# A nanobody against a Bacteroidota ABM domain protein

A proline lies within a helical stretch of the target, an ABM domain-containing protein from Bacteroidota, with a lysine three residues before it and another three after. The starting nanobody sits over this stretch. All structures and binding changes here are computed predictions, not observations.

Target: MFVRLTFLTIQSKDAEKMKRIYIDKITPVVKAQKGNVGIRLLEPVKGENPEYVSLTEWQTAADAEAYEASGTYRQLVDSLKDMYTAKPVLKTYNVVESKVAITP

Starting nanobody: QVQLVETGGGLVQPGGSLKLSCAASGSSFSDYYMGWYRQAPGKQRELVATMFSDDNIHSEDSVKGRFTISRDNAKNTVYLQMNSLKPEDTAVYYCNAWTFSGGLEDYWGQGTQVTVSS

Structure prediction before any mutation:
């Protein structure tokens, strides 16, 4: 499992509009990408922190690389550009599986 | 501007099949994501399937293996083949087209009723 996190800093006035676009338009696009396993939008809990996280899960790193290379990721990020207060940050991860324990 | 018209809805028995069509007009179809959504009475609209190309297709788990989305760019039409229909599939089915080319453009059809009942 390969995971992409995009950190989005959204103006408070745009938060509801951003969430609607994410759910209605961004989500279906990402779900249609080969190898996509899931997509979620995380919103900050309690307070004025405008940071959101777009979490996408992929069967393989190659699938996630193809998604980015197609230009689709850039189009989706750019669709919200007028709502950002800071440049979006992308970080990538592998999932540590519970069935393969790593003893401390 | 894109206009969308759905056809092919109707009444069908459980286990039956229907094929929905959505004809698009107005502008280039090739840059659009096309999707099917459904809304049962008293429920929120939910995604059923979406596609951009043969390599970019998604179907929700509740319909995977039973419903197939396809498109014919020459006819500007997207289809939803619905097999093994269940009463839970009863809803108004909406065609949706949208694109990010030149900004977000988003269009919805009027809907077509699908009723699965004995």

Numbering runs sequentially along each chain, not by an antibody scheme. Substitutions are always in the binder, and each step is made on, and compared with, the best design so far.

## 1. The base of CDR3

What does Asn96→Lys do? It is predicted to be strongly beneficial and is kept. Asn96 hydrogen-bonds to target Lys25, whereas the longer lysine reaches the backbone of target Asp24, a bond the binder's Tyr37 loses. Binder Trp98 and Leu104 gain hydrogen bonds to Lys25, and Phe100 adds target Gln75, so the benefit may come from CDR3 seating better overall.

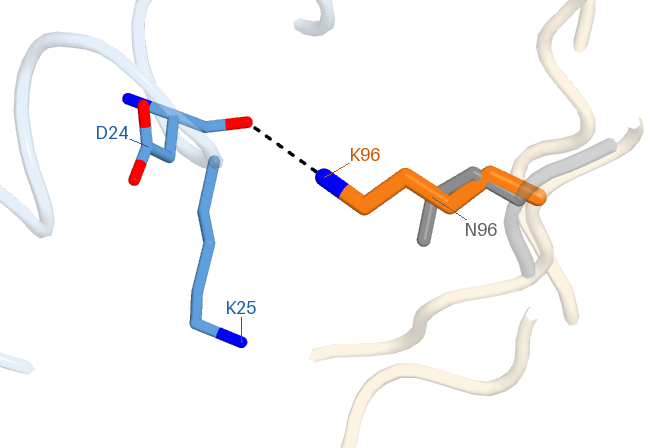
Asn96→Lys near target Asp24 and Lys25, with the old side chain gray, the new one orange and target residues blue. Only one of the repeated predictions is pictured each time, with dashes for its possible hydrogen bonds; the text goes by what most predictions agree on, which may be fewer bonds.

## 2. CDR2 and CDR3 together

How do Thr50→Ile, Asp55→Ile, Phe100→Tyr and Leu104→Lys fare? The set is predicted to be strongly deleterious, and no reliable complex emerges. Phe100 had nestled among target Lys25, Ile26, Val29, Gln75, Leu76 and Ser79. A hydroxyl may fit poorly there, or Lys104 may repel Lys25, but neither is tested alone.

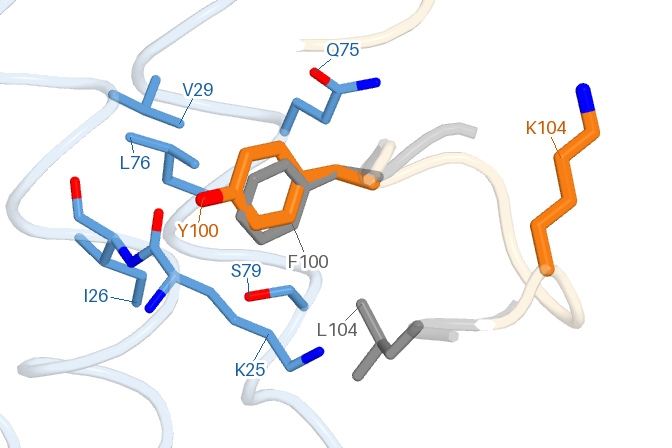
Phe100→Tyr and Leu104→Lys, laid onto the earlier pose, near target Lys25, Val29 and Leu76.

## 3. Histidine and tryptophan

What follows from His58→Lys with Trp98→Gln? The pair is predicted to be highly deleterious, leaving the binding mode uncertain. Glutamine probably cannot replace the broad ring covering target Lys25, Pro28 and Val29. Lysine also puts a positive charge where histidine lay against target Lys31 and Ala32.

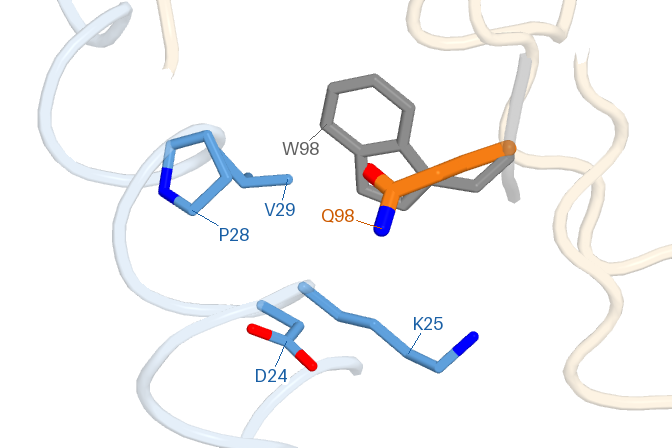
Trp98→Gln, laid onto the earlier pose, near target Lys25, Pro28 and Val29.

## 4. Positions 58 and 96

What about His58→Trp with Lys96→Arg? These are predicted to be deleterious. Tryptophan still touches target Lys31 and Ala32, and arginine still bonds to the target's Asp24 backbone, but its charge lies near Lys25. Possibly through crowding or repulsion, binder Glu60 loses its salt bridge with Lys31, and Leu104 its backbone bond to Lys25.

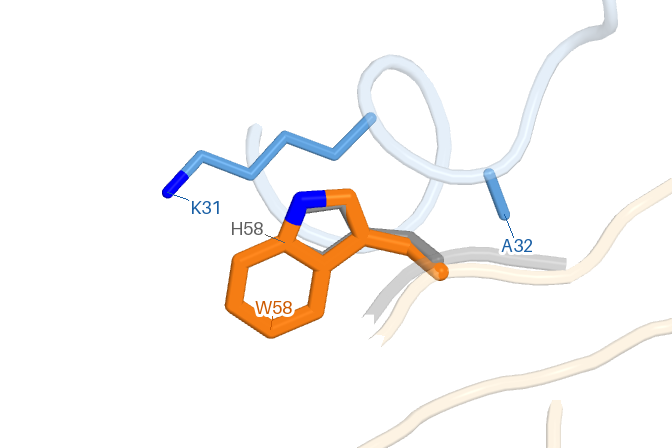
His58→Trp beside target Lys31 and Ala32.

## 5. The start of CDR2

How does the design respond to Thr50→Val and Phe52→Arg? Both are carried forward, as the pair is predicted to be beneficial. Valine keeps threonine's contact with target Pro28 while giving up Ala32, and swapping a hydroxyl for a methyl plausibly suits the nonpolar proline ring. Neither residue at 52 contacts the target consistently, and credit cannot be divided.

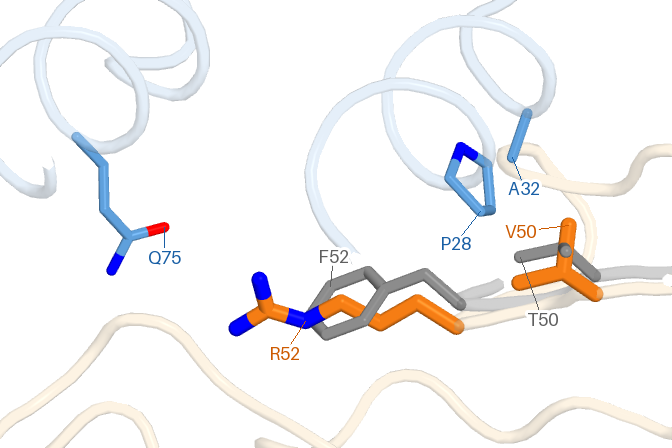
Thr50→Val and Phe52→Arg with target Pro28, Ala32 and Gln75.

## 6. Across the three loops

What happens with Tyr33→Asp, Val50→Thr, Ile57→Thr and Lys96→Asn? Together they are predicted to be severely deleterious, with no dependable placement of the binder. Two undo earlier substitutions, aspartate brings a charge where tyrosine touched the nonpolar target Val29, and Ile57 had a backbone bond to target Ala32. Any could contribute.

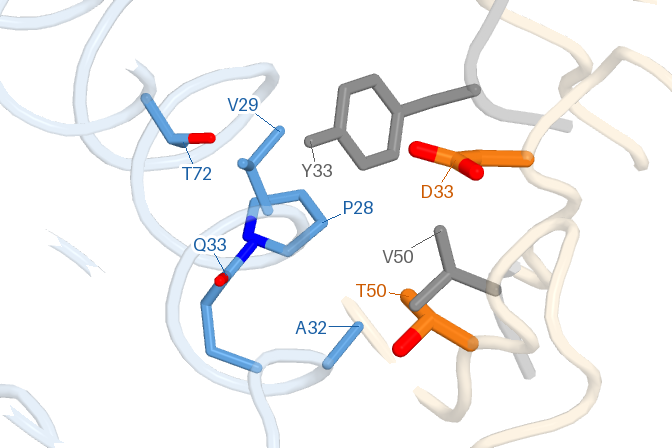
Tyr33→Asp and Val50→Thr near target Pro28, Val29 and Ala32.

## 7. Within CDR1

Does Phe29→Ile matter? It is predicted to be neutral and is not kept. Neither side chain makes lasting contact with the target, which probably explains the indifference.

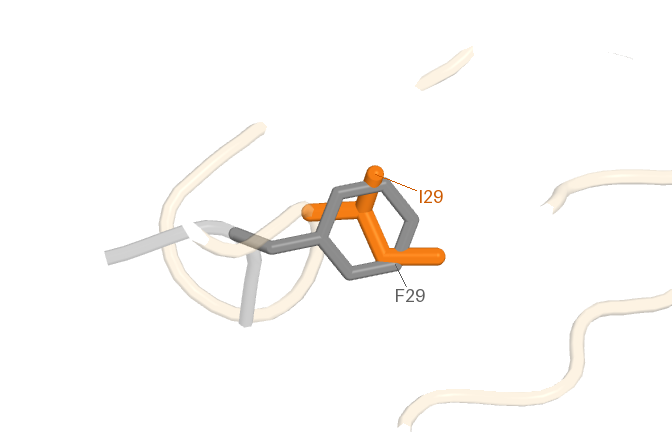
Phe29→Ile, with no target residue close enough to be drawn.

## 8. The tip of CDR3

And Ser101→Ala? This is predicted to be neutral, so serine stays. Both residues merely graze target Gln75, suggesting that the hydroxyl contributes little.

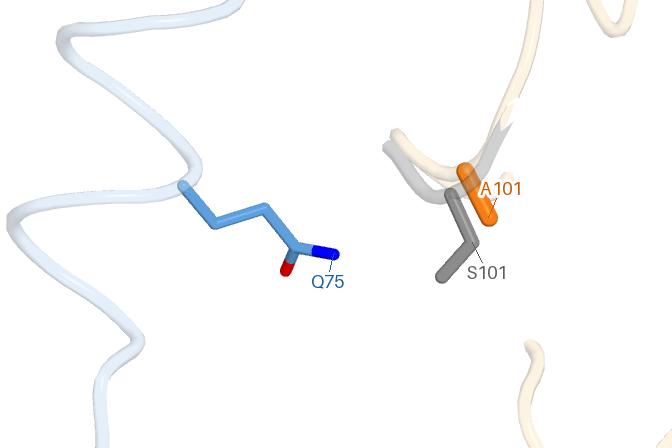
Ser101→Ala beside target Gln75.

## 9. Positions 56 and 102

What comes of Asn56→Leu with Gly102→Lys? The combination is predicted to be deleterious. Residue 56 shifts from target Ala32 to the more polar Gln33, perhaps a poorer partner for leucine. Residue 102 has no regular target contact before or after.

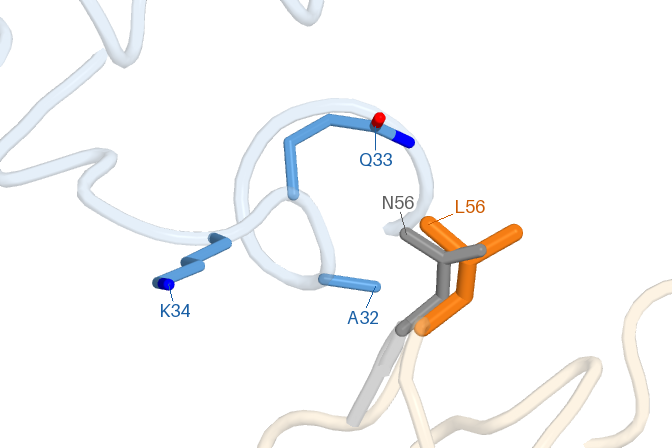
Asn56→Leu near target Ala32, Gln33 and Lys34.

## 10. Glycines and phenylalanines

How do Asp55→Gly, Ile57→Phe, Ser101→Gly and Leu104→Phe perform? They are predicted to be strongly deleterious. The glycines shed faint contacts, residue 57 loses its backbone bond to target Ala32, and residue 104 trades its bond to target Lys25 for contact with Ser79. New hydrogen bonds from binder Tyr33 and Arg52 to target Gln75 and Thr72 apparently cannot compensate.

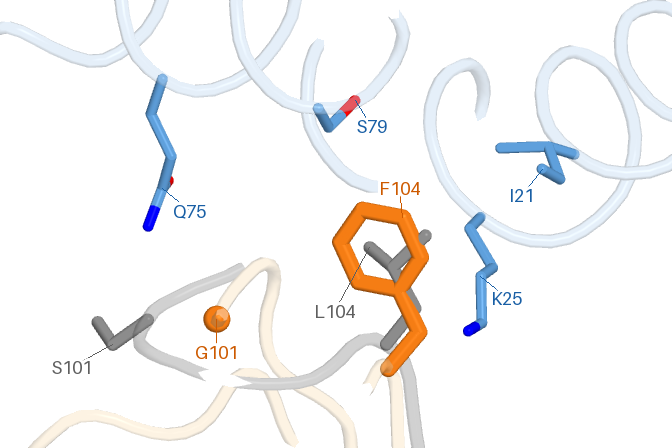
Leu104→Phe and Ser101→Gly near target Lys25, Gln75 and Ser79.

## 11. Positions 58 and 104

What is the effect of His58→Leu with Leu104→Trp? It is predicted to be highly deleterious. Tryptophan adds contact with target Ile21 and Lys25, but Leu58 no longer reaches target Lys31. Binder Val50 leaves target Pro28, and Ile57 loses its bond to target Ala32, suggesting that CDR2 has loosened.

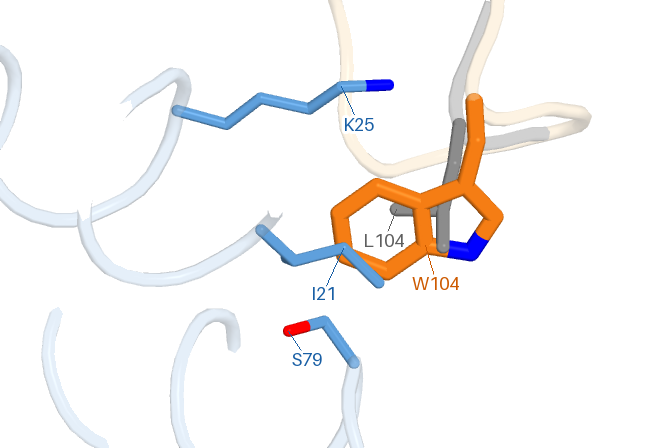
Leu104→Trp near target Ile21, Lys25 and Ser79.

## 12. CDR2 and position 100

Where do Asp55→Gly, Ile57→Trp, His58→Tyr and Phe100→Gln lead? The set is predicted to be severely deleterious, and the complex cannot be modelled with confidence. Polar glutamine seems a poor replacement for a ring against target Ile26, Val29 and Leu76, though larger rings near target Ala32 could also interfere.

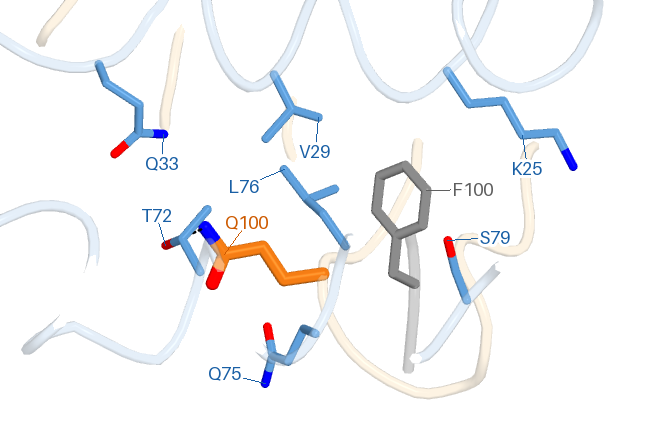
Phe100→Gln near target Lys25, Val29, Gln75 and Leu76.

## 13. Aspartate and tyrosine

What do His58→Asp and Leu104→Tyr bring? This pairing is predicted to be strongly deleterious. Tyrosine spreads over target Lys17, Ile21 and Lys25, yet the short aspartate misses target Lys31 despite its opposite charge. As in step 11, binder Ile57 loses its backbone bond and Asp106 no longer rests against Lys25, so the added contacts may cost the fit elsewhere.

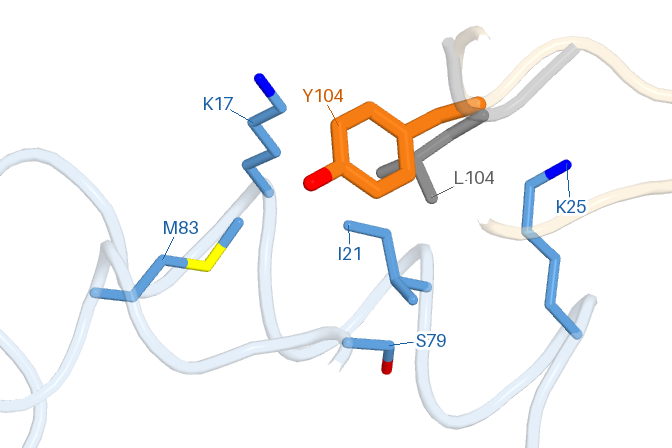
Leu104→Tyr near target Lys17, Ile21 and Lys25, with the old binder laid onto the new pose.

## 14. Along CDR3

What results from Ser101→Tyr with Leu104→Gln? The two are predicted to be deleterious. Tyrosine makes fuller contact with target Gln75, but residue 104 loses its backbone bond to target Lys25. Glutamine has the same backbone atoms, so the loop has probably shifted.

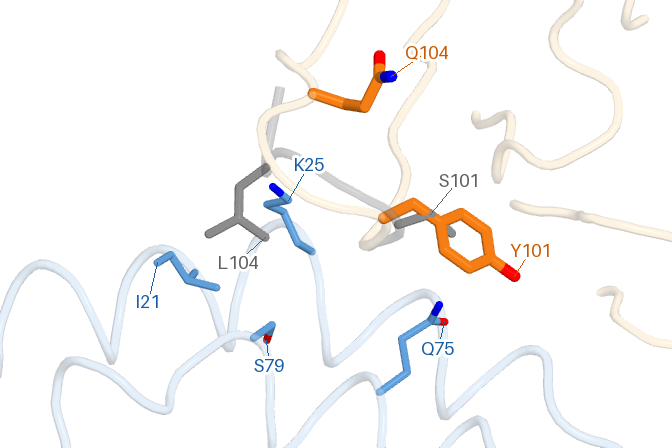
Ser101→Tyr and Leu104→Gln near target Lys25 and Gln75.

## 15. Two hydroxyls

How do Val50→Thr and Asp55→Ser compare? They are predicted to be highly deleterious. The contacts do not explain this: residue 50 still meets target Pro28, and residue 55 still brushes target Ala32 and Lys34. A nonpolar preference at 50 would agree with step 5, but Ser55 may share responsibility.

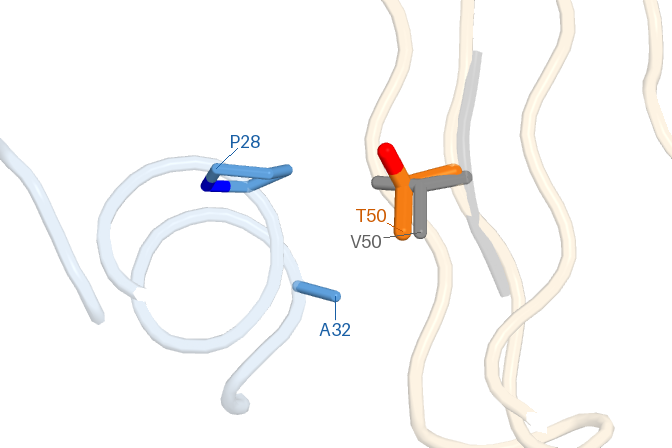
Val50→Thr beside target Pro28 and Ala32.

## 16. Positions 58 and 98

What about His58→Glu with Trp98→Met? The pair is predicted to be strongly deleterious, with no trustworthy binding mode. Glutamate could in principle pair with target Lys31, but binder Glu60 already does. Methionine, though nonpolar, lacks both tryptophan's flat face and the ring NH that can bond to the target's Lys25 backbone.

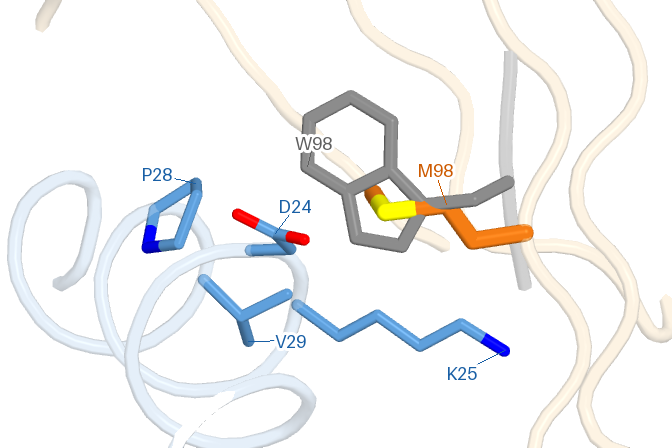
Trp98→Met near target Asp24, Lys25, Pro28 and Val29.

## 17. Positions 50 and 96

What happens under Val50→Tyr and Lys96→Arg? They are predicted to be severely deleterious, and the binder docks differently. Tyr50 now meets target Glu65 and Ala69, while Arg96 bonds to the backbone of target Glu68 and Ala69, near the like-charged Arg74. Tyrosine may be too large for valine's place against target Pro28.

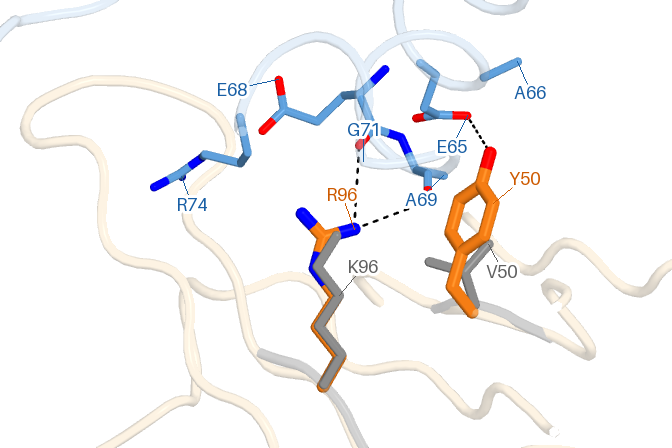
Lys96→Arg and Val50→Tyr near target Glu65, Glu68, Ala69 and Arg74, with the old binder laid onto the new pose.

## 18. CDR1 with positions 56 and 102

How do Tyr33→Asn, Met34→Leu, Asn56→Leu and Gly102→Lys fare together? The set is predicted to be beneficial, and all four are kept. Asn33 only skims target Val29, while binder Arg52 now lies against it and bonds to its backbone, perhaps using space the tyrosine vacates. Leu56 stays on target Ala32, and residues 34 and 102 make no consistent target contact.

Binder Tyr37 regains its bond to the target's Asp24 backbone, while Lys96 and Ile57 lose their hydrogen bonds to the target. Since the substitutions at 56 and 102 are predicted to be deleterious in step 9, the CDR1 pair makes the difference, though which member matters is unresolved.

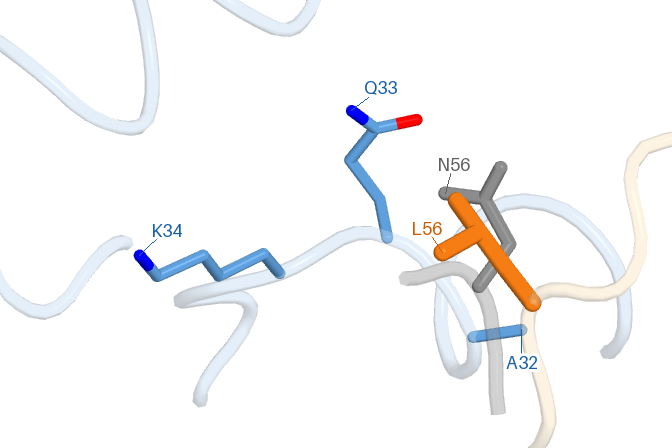
Asn56→Leu beside target Ala32, Gln33 and Lys34.

## 19. Positions 52 and 58

What do Arg52→Tyr and His58→Asp do? They are predicted to be strongly deleterious, and no convincing complex forms. Arg52 had touched target Val29 and Ala32 and hydrogen-bonded to Gln33, Thr72 and the Val29 backbone, a network tyrosine is unlikely to reproduce. Replacing His58, which lay against target Lys31, may also contribute.

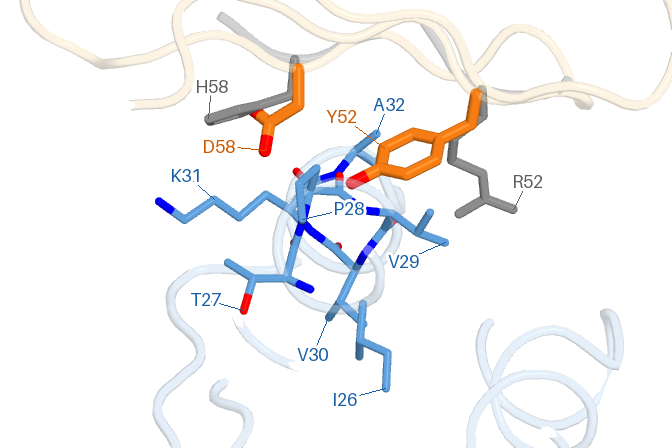
Arg52→Tyr and His58→Asp, laid onto the earlier pose, near target Val29, Lys31 and Ala32.

## What this target wants

The best design overall comes from step 18 and carries Tyr33→Asn, Met34→Leu, Thr50→Val, Phe52→Arg, Asn56→Leu, Asn96→Lys and Gly102→Lys. It is predicted to bind far better than the start, with a confidently modelled interface.

Final nanobody: QVQLVETGGGLVQPGGSLKLSCAASGSSFSDYNLGWYRQAPGKQRELVAVMRSDDLIHSEDSVKGRFTISRDNAKNTVYLQMNSLKPEDTAVYYCKAWTFSKGLEDYWGQGTQVTVSS

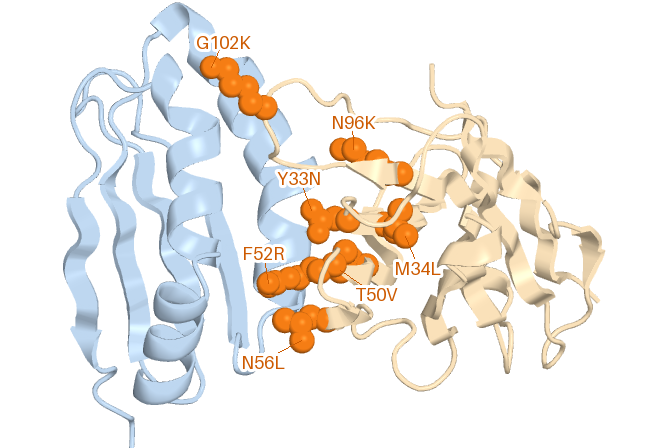
The final complex, with the target pale blue, the binder pale orange and side chains that differ from the start as orange spheres.

The predictions favor nonpolar cover for the target's helical face: binder Leu47 and Val50 on Pro28, Leu56 on Ala32, Trp98 across Lys25, Pro28 and Val29, and Phe100 against Ile26 and Leu76. Around this they favor acidic partners for the lysines, with binder Asp106 at target Lys25 and Glu60 at target Lys31, supported by His58. Binder Arg52 and Tyr37 supply hydrogen bonds. Lysine at 96 is the only substitution predicted to help on its own, although its bond to target Asp24 does not persist.

The predictions argue against replacing the binder's His58, Trp98, Phe100 or Leu104, and against threonine or bulkier residues at 50 and arginine at 96. These cautions all come from combined substitutions, so they apply less surely to single ones. Above all, the predictions disfavor adding contacts at the rim when the fit along the target's helix, from Lys25 to Ala32, suffers for it.